# Side-chain changes in a nanobody modelled against a carboxypeptidase

The target is a carboxypeptidase from the Stenotrophomonas maltophilia group, possibly a single domain of it.

Target sequence: MQRAQAGLKPLFANPQEAERAAGQLAYESKVSGMRQIDHVVARPDGTGLFAVQGELGDPAAQRTYVDRQQAVSHSVEASSRQSEALDSQFNQRAQEQQQEQVRNRGL

Starting nanobody (VHH), numbered sequentially along the chain: QVQLQESGGGLVQAGGSLRLSCVASGRIDDDTEFVWFRQAPGKERKFVAAILFDEPYYAESVKGRFTISRDNAKNTVHLQMNSLKPEDTAVYYCHSLDWDTDDQYWGKGTQVTVSS

Predicted structure:
């Protein structure tokens, strides 16, 4: 996610707002199933930003949008807690799926 | 539904110039990204240039020689190709992607042939 912070500097004059936005963008990208952020693109009217997994212009790239007000309304720490909670849910679901697959083969 | 039509291809000598146009019909808005791809015979389709929110970006192989621009009043995207090389020979495709809806459309392509 270090790349997301570098891409946000032109959008935000306040470095703390850029850090908050990077945290929220990282969280929302995880919610949508992205594994990494390769580019960040801001709307010219300043209302929001996109995270992109893949190359700009690639038809198969994934995109996640975050509203500007949402992006700056959460502290970096709050966004980190949200991301950690999501990681725990993914790990638990993956373990349950592995156990279910073993059960189905035994049954 | 959006339809894209390319024009401006043709035969040109190395060092020459061509200007491609892509006219979009149907509903497009400010969130529409336009991309030029090219495909040489037997090769994969490759990114050439894109414009999103009036910001252009280019493949390294065309930087400084090609310029993408957008005329929103005419729903038209242009690719100005200068200092053309035989390696630029390909079918050039216009592609649109709406960043709000993920709707995507392709043109049928226009042939560019650069002779040495």
């Amino acid at each position: 996610m270090q790349r997301a912070q570098a891409g946000l500097k032109p959008l935000f004059a306040n470095p703390q707002e850029a850090e908050r936005a990077a945290g929220q963008l990282a969280y929302e990208s995880k919610v949508s199933g992205m594994r990494q952020i390769d580019h960040v693109v801001a709307r010219p009217d300043g209302t929001g930003l996109f995270a992109v997994q893949g190359e700009l212009g690639d038809p198969a790239a994934q995109r996640t949008y975050v509203d500007r007000q949402q992006a700056v309304s959460h502290s970096v720490e709050a966004s980190s807690r949200q991301s950690e909670a999501l990681d725990s849910q993914f790990n638990q679901r993956a373990q349950e799926q592995q156990q279910e697959q073993v059960r189905n083969r035994g049954l | 539904q959006v339809q894209l039509q390319e024009s401006g291809g043709g035969l040109v000598q190395a060092g020459g110039s061509l200007r491609l146009s892509c006219v979009a019909s149907g509903r497009i808005d400010d969130d529409t990204e336009f991309v030029w791809f090219r495909q040489a015979p037997g090769k994969e389709r490759k990114f050439v240039a894109a414009i999103l929110f009036d910001e252009p970006y280019y493949a390294e192989s065309v930087k400084g020689r090609f310029t993408i621009s957008r005329d929103n009043a005419k729903n038209t995207v242009h690719l100005q190709m200068n200092s053309l090389k035989p390696e630029d020979t390909a079918v050039y495709y216009c592609h649109s992607l709406d960043w709000d809806t993920d709707d995507q459309y392709w043109g049928k392509g226009t042939q560019v042939t650069v002779s040495s």

Every structure and binding outcome described here comes from computation, with no experimental measurement behind it.

## D31K

Against the starting design, the D31K mutant loses heavily on predicted affinity. Binder D31, in CDR1, forms a salt bridge with R43 in a target loop, and with lysine there the complex has no reliable model. The change probably turns an attraction between opposite charges into repulsion. The starting design is kept.

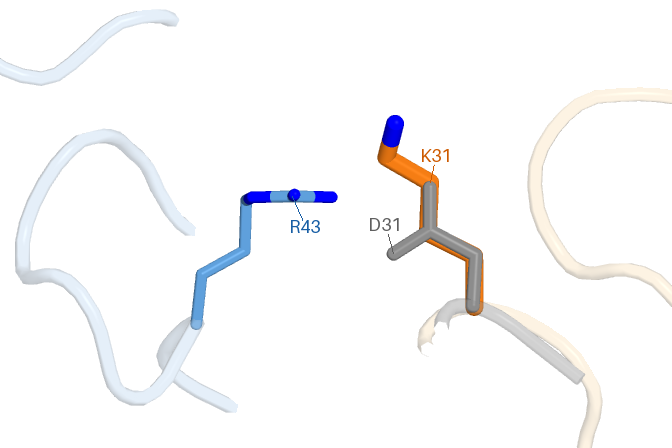
D31K laid onto the earlier design's pose near target R43, with the old side chain gray, the new one orange and target residues blue. Each close-up shows one of several predicted models, with close polar atoms joined by dashes; the description keeps to bonds found in a majority of the models.

## D31H and L52P

The affinity of the D31H/L52P mutant probably sinks below that of the starting design, and its placement on the target is uncertain. Histidine lacks the negative charge with which binder D31 pairs with target R43. Binder L52, in CDR2, only grazes target V41, but proline could distort the backbone beside the well-packed binder F53. Either change could be responsible, and neither is kept.

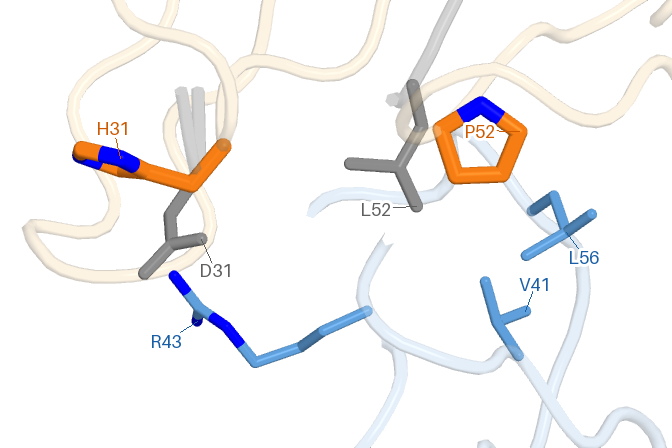
L52P and D31H, shown with target V41, R43 and L56.

## D102N

The change modelled here is D102N, and it appears to leave binding unaffected. Binder D102, in CDR3, forms a salt bridge with R63 on a target strand. Asparagine keeps the shape without the charge and hydrogen-bonds to the same arginine, which seems to suffice. Elsewhere, binder F47 gains contact with target G57, while binder E33 loses its hydrogen bond to that glycine's backbone. The starting design remains the best so far.

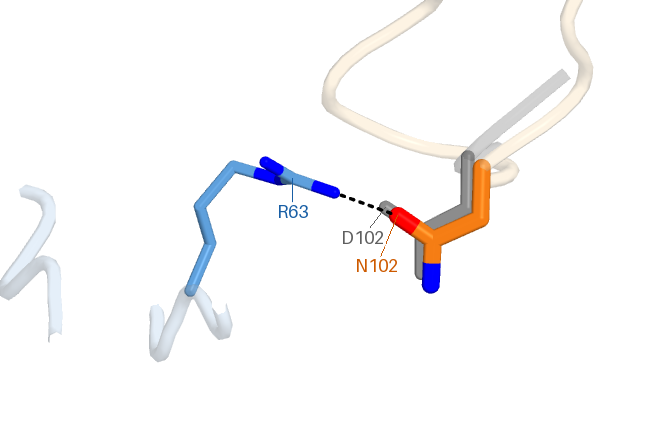
D102N, shown with target R63.

## L52F, F53V and Y57T

The binding outlook for L52F, F53V and Y57T together is likely strongly negative. Within the binder's CDR2, L52 just reaches target V41, F53 lies against target V41, R43, P44 and F50, and Y57 rests on target L56. The mutant has no dependable binding geometry. Replacing two aromatic rings with short, branched side chains plausibly strips away packing that a ring at 52 cannot restore, although the individual effects cannot be separated. All three changes are dropped.

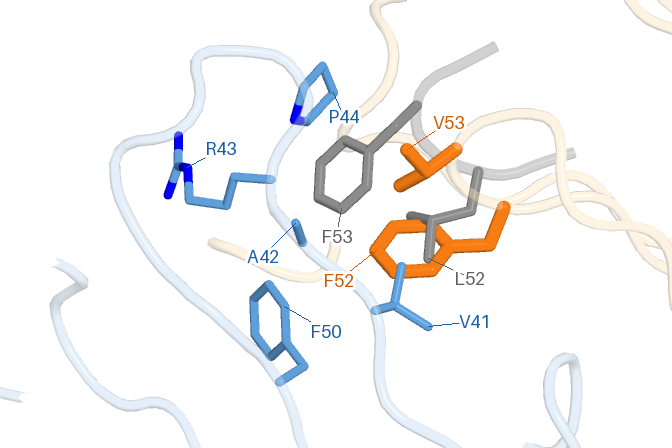
F53V and L52F, shown with target V41, A42, R43, P44 and F50.

## E33S, F53M and Y57N

Against the starting design, the E33S/F53M/Y57N mutant loses by a wide margin on predicted affinity, and no credible complex emerges. Serine may be too short to replace the hydrogen bond from binder E33, in CDR1, to the backbone of target G57. Methionine lacks the flat face that binder F53 presents to target V41 and F50, and asparagine offers target L56 less nonpolar surface than tyrosine. Any of these could contribute, and the mutant is set aside.

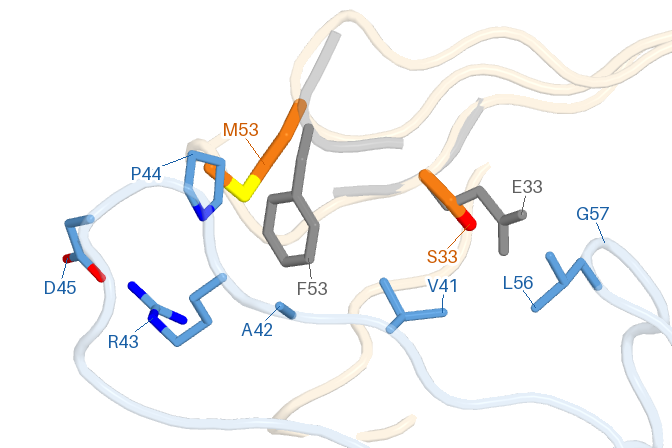
F53M and E33S laid onto the earlier design's pose, with target residues including V41, R43, P44, L56 and G57.

## W99R

The affinity of the W99R mutant probably falls far below that of the starting design. Binder W99, in CDR3, covers a largely hydrophobic patch formed by target V41, F50, V52, L56 and R63. With arginine, the nanobody cannot be placed with confidence. A positive charge is likely a poor match both for the nonpolar side chains and for target R63, so tryptophan stays.

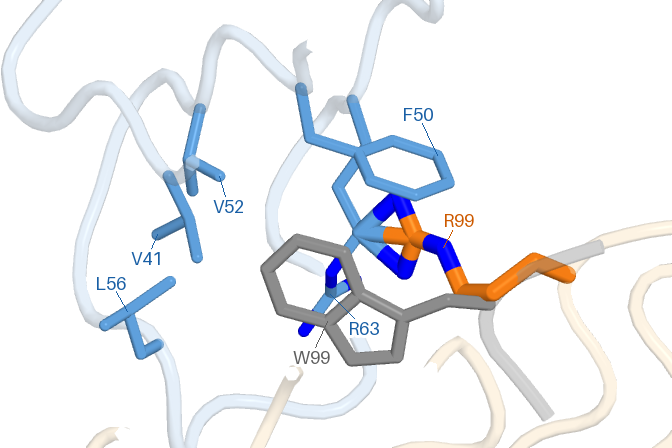
W99R, shown with target V41, F50, V52, L56 and R63.

## L97V and D102Y

Modelled next are L97V and D102Y, which together appear to impair binding severely. Both CDR3 positions meet target R63, binder L97 through packing and binder D102 through a salt bridge. Valine shortens the first side chain, and tyrosine replaces the second with a bulky, uncharged ring. No trustworthy pose results. Since D102N is tolerated, lost charge alone is an unlikely explanation, leaving crowding or altered packing as candidates. Neither change is retained.

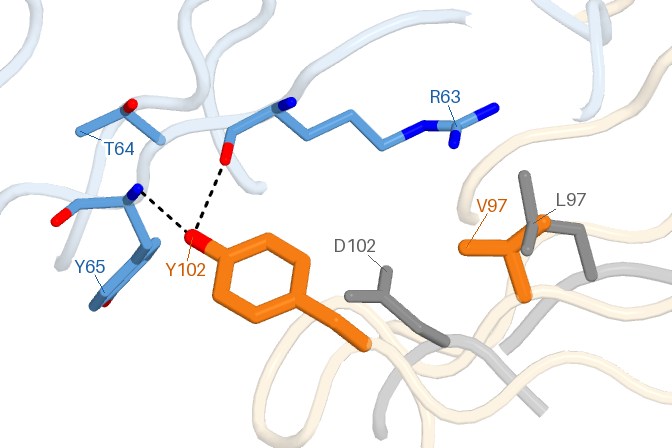
D102Y and L97V, shown with target R63, T64 and Y65.

## W99I

For W99I, the binding outlook is likely very poor, and the model settles on no convincing arrangement. Isoleucine is hydrophobic, but it is much smaller than tryptophan and branches near the backbone. It probably cannot span the target patch from V41 and F50 to R63, suggesting that hydrophobicity alone is insufficient at binder position 99. The starting design is still the best so far.

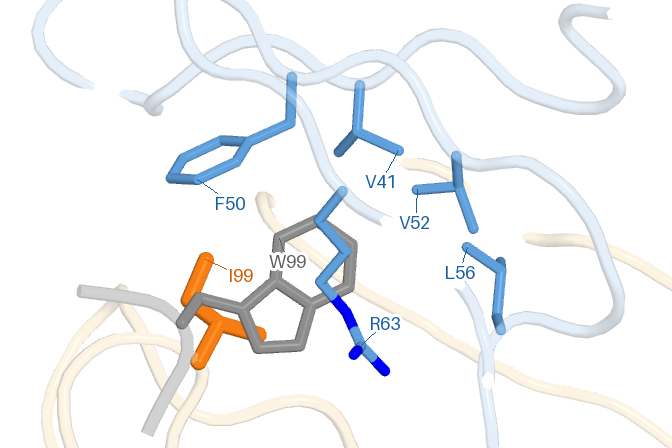
W99I, shown with target V41, F50, V52, L56 and R63.

## D29S and W99F

Against the starting design, the D29S/W99F mutant wins on predicted affinity. Binder F99 retains contact with target F50, V52, L56 and R63, though not V41. Binder D31 now also touches target F50, while binder E33 loses its hydrogen bond to target G57.

Alongside the arginine and isoleucine results, this suggests that the patch favors an aromatic ring. Binder position 29, in CDR1, has no persistent contact as either aspartate or serine, but an indirect contribution cannot be excluded. Both changes are carried forward.

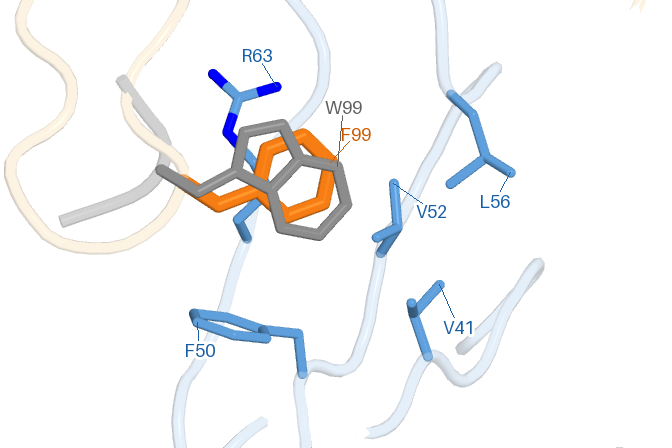
W99F, shown with target V41, F50, V52, L56 and R63.

## L52I, Y57R and D100L

With L52I, Y57R and D100L, affinity probably rises above that of the best design so far. In CDR3, binder position 100 trades a salt bridge with target R43 for leucine packing against target F50 and Y65. In CDR2, position 52 shifts its contact from target V41 to L56. Binder R57 still rests on target L56, but lacks the tyrosine's contact with target G57 and its hydrogen bonds to the backbone of both residues.

Binder W106 gains contact with target P59, while binder D31, F53 and F99 lose contact with target F50, R43 and V52, respectively. Covering the target's aromatic side chains with leucine is a plausible source of the gain, but no mutant isolates it. All three changes are carried forward.

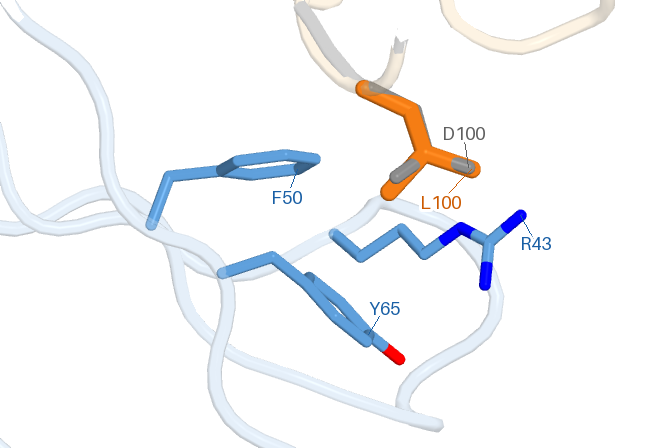
D100L, shown with target R43, F50 and Y65.

## H95F

The H95F change, at the base of CDR3, appears in the model to leave binding unaffected. Histidine and phenylalanine both lie against target P59, so either ring seems adequate. Binder D31 regains contact with target F50, binder F53 with target R43, and binder E33 its hydrogen bond to target G57. Meanwhile, binder I52 leaves target L56 and binder W106 leaves target P59. These shifts may offset one another, and H95 is retained.

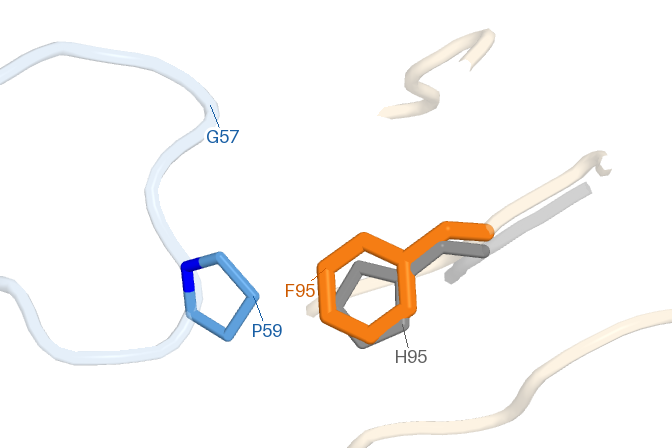
H95F, shown with target G57 and P59.

## R57F, L97F and D102W

The binding outlook for the R57F/L97F/D102W mutant is likely far worse than for the best design so far, and its pose is unresolved. Aromatic rings replace binder R57, which rests on target L56, and binder L97 and D102, which flank target R63. The salt bridge is no longer possible, and two large rings may crowd the target arginine. This resembles the L97V/D102Y result, though neither mutant isolates position 102. The changes are discarded.

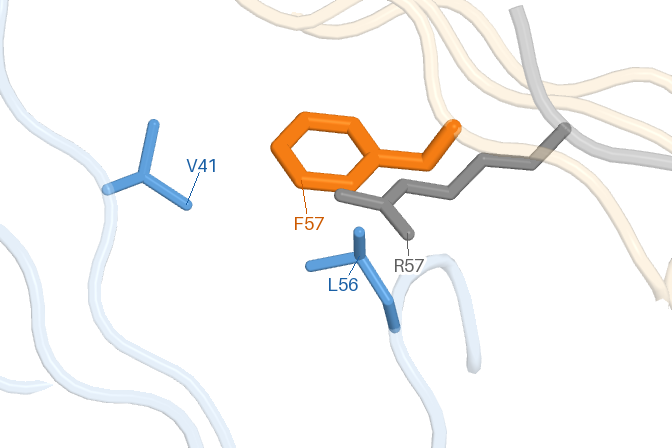
R57F, shown with target V41 and L56.

## E55I

Against the best design so far, the E55I mutant wins on predicted affinity. Binder E55, in CDR2, has no lasting contact with the target, whereas isoleucine packs against target V41. Binder D31, E33 and F53 recover their interactions with target F50, G57 and R43, respectively, and binder Q104 and W106 lose packing against target P59.

The same recoveries accompany H95F without a benefit, so the new hydrophobic contact with target V41 is the likelier explanation. E55I is carried forward.

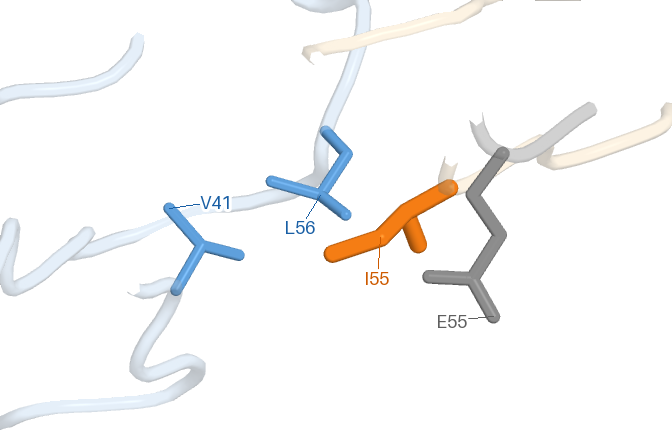
E55I, shown with target V41 and L56.

## L97A and D102N

The affinity of the L97A/D102N mutant probably stays level with that of the best design so far. Binder A97 only brushes target R63, and binder N102 offers it a hydrogen bond in place of a salt bridge. Binder E33, however, now forms its own salt bridge with that arginine, which may compensate. Binder Q104 regains packing against target P59, and binder F99 loses contact with target V52. The changes are not adopted.

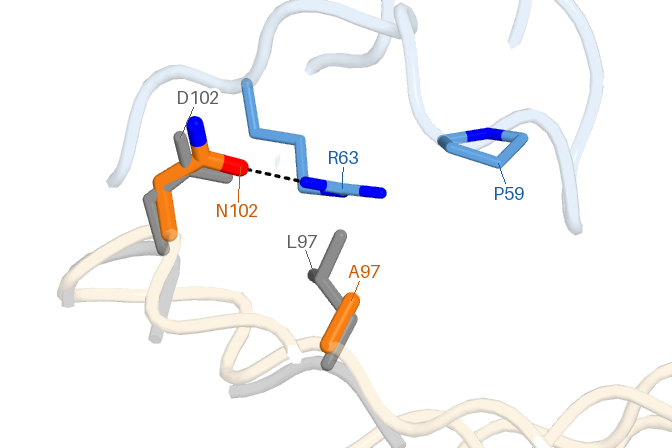
L97A and D102N, shown with target P59 and R63.

## D30S, L97A and D102N

Modelled in this case are D30S, L97A and D102N, and they appear to impair binding. Binder D30, in CDR1, has no stable contact, and serine only skims target P44. The interactions around target R63 match those of the preceding mutant, and binder Q104 and W106 pack against target P59. However, binder D31 loses contact with target F50, binder F53 with target A42, and binder E33 its hydrogen bond to target G57.

Because L97A/D102N is neutral, the decline points to D30S, perhaps through a shift in CDR1. The mutant is not kept.

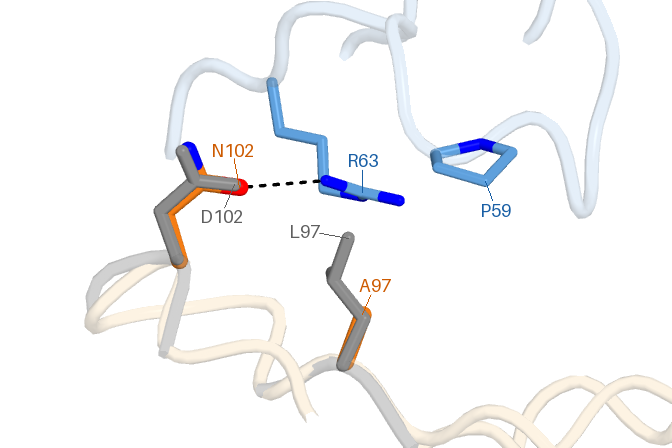
D102N and L97A, shown with target P59 and R63.

## D30S and L97A

For D30S with L97A, the binding outlook is likely negative. Binder S30 and A97 make only marginal contact with target P44 and R63, respectively. Binder D31, E33 and F53 lose the same interactions as in the preceding mutant, and binder Q104 and W106 again gain packing against target P59. Keeping D102 thus does not prevent the decline, which supports an indirect role for binder D30, at least when position 97 is alanine. The best design so far is unchanged.

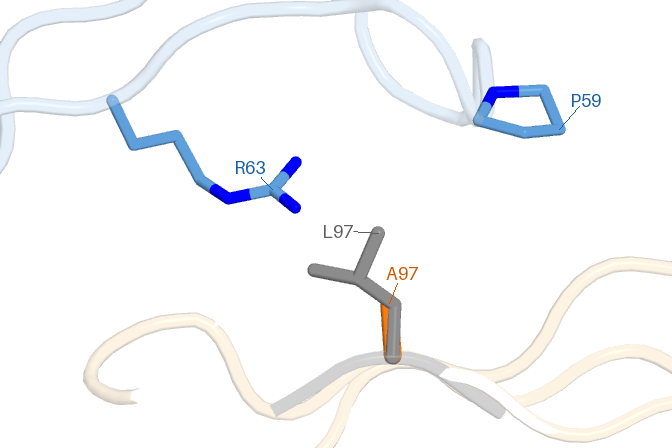
L97A, shown with target P59 and R63.

## P56T and D102N

Against the best design so far, the P56T/D102N mutant ties on predicted affinity. Binder position 56, in CDR2, makes no sustained target contact as proline or threonine. Binder N102 again hydrogen-bonds to target R63 in place of the salt bridge, and the remaining contacts are undisturbed. Both changes seem tolerated, but neither is carried forward.

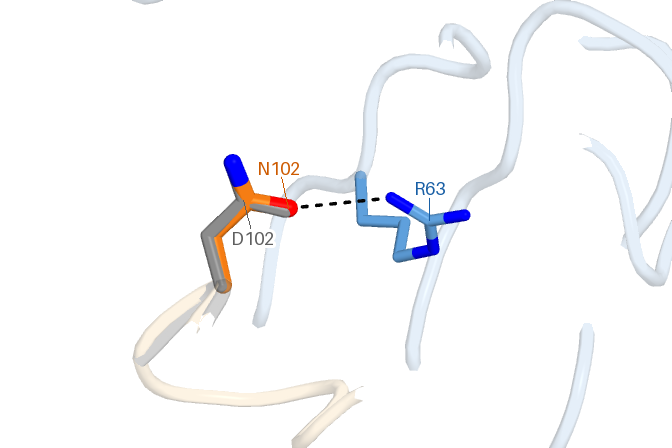
D102N, shown with target R63.

## I28V and D102N

The affinity of the I28V/D102N mutant probably remains level with that of the best design so far. Binder position 28, in CDR1, does not consistently touch the target with either side chain. The hydrogen bond from binder N102 to target R63 once more appears to be an adequate substitute for the salt bridge. The changes are not adopted.

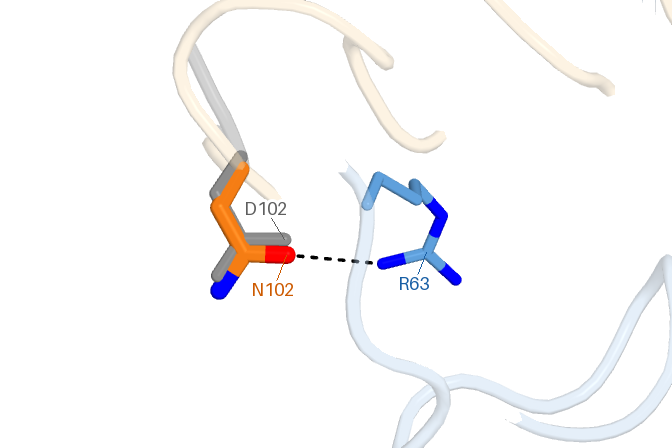
D102N beside target R63.

## The best design and what the target favors

The best design overall carries D29S, L52I, E55I, Y57R, W99F and D100L. It is predicted to bind far better than the starting nanobody, with moderate confidence in the modelled interface.

Final sequence: QVQLQESGGGLVQAGGSLRLSCVASGRISDDTEFVWFRQAPGKERKFVAAIIFDIPRYAESVKGRFTISRDNAKNTVHLQMNSLKPEDTAVYYCHSLDFLTDDQYWGKGTQVTVSS

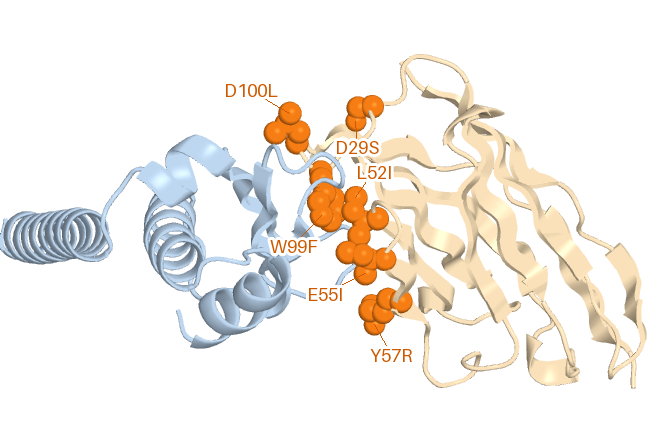
The whole final complex, with the target pale blue, the binder pale orange and the side chains that differ from the start as orange spheres.

The predictions favor hydrophobic coverage of the target strands bearing V41, F50, V52 and Y65. Binder position 99 suits an aromatic ring, while arginine and isoleucine there fare very badly. Isoleucine at binder position 55 adds packing against target V41 and is the only improvement traced to a single change. Leucine at binder position 100 covers target F50 and Y65. Binder F53, spanning target V41 to P44 and F50, appears worth preserving, although it is only ever replaced alongside other residues.

Around this core, the models favor complementary partners for the target's arginines. Target R43 is best met by aspartate at binder position 31, where a positive charge should be avoided. Target R63 accepts aspartate or asparagine at binder position 102, whereas both mutants with an aromatic residue there are predicted to be much weaker. Binder D30 seems best left in place despite its lack of direct contact.

Along the target loop from E55 to P59, the favored design uses binder R57 to pack against target E55 and L56. Binder R57, E33 and Q104 hydrogen-bond to the backbone of target L56, G57 and P59, respectively. Target P59 is covered by binder framework residue F37 and by a ring at binder position 95, where histidine and phenylalanine are predicted to serve about equally well.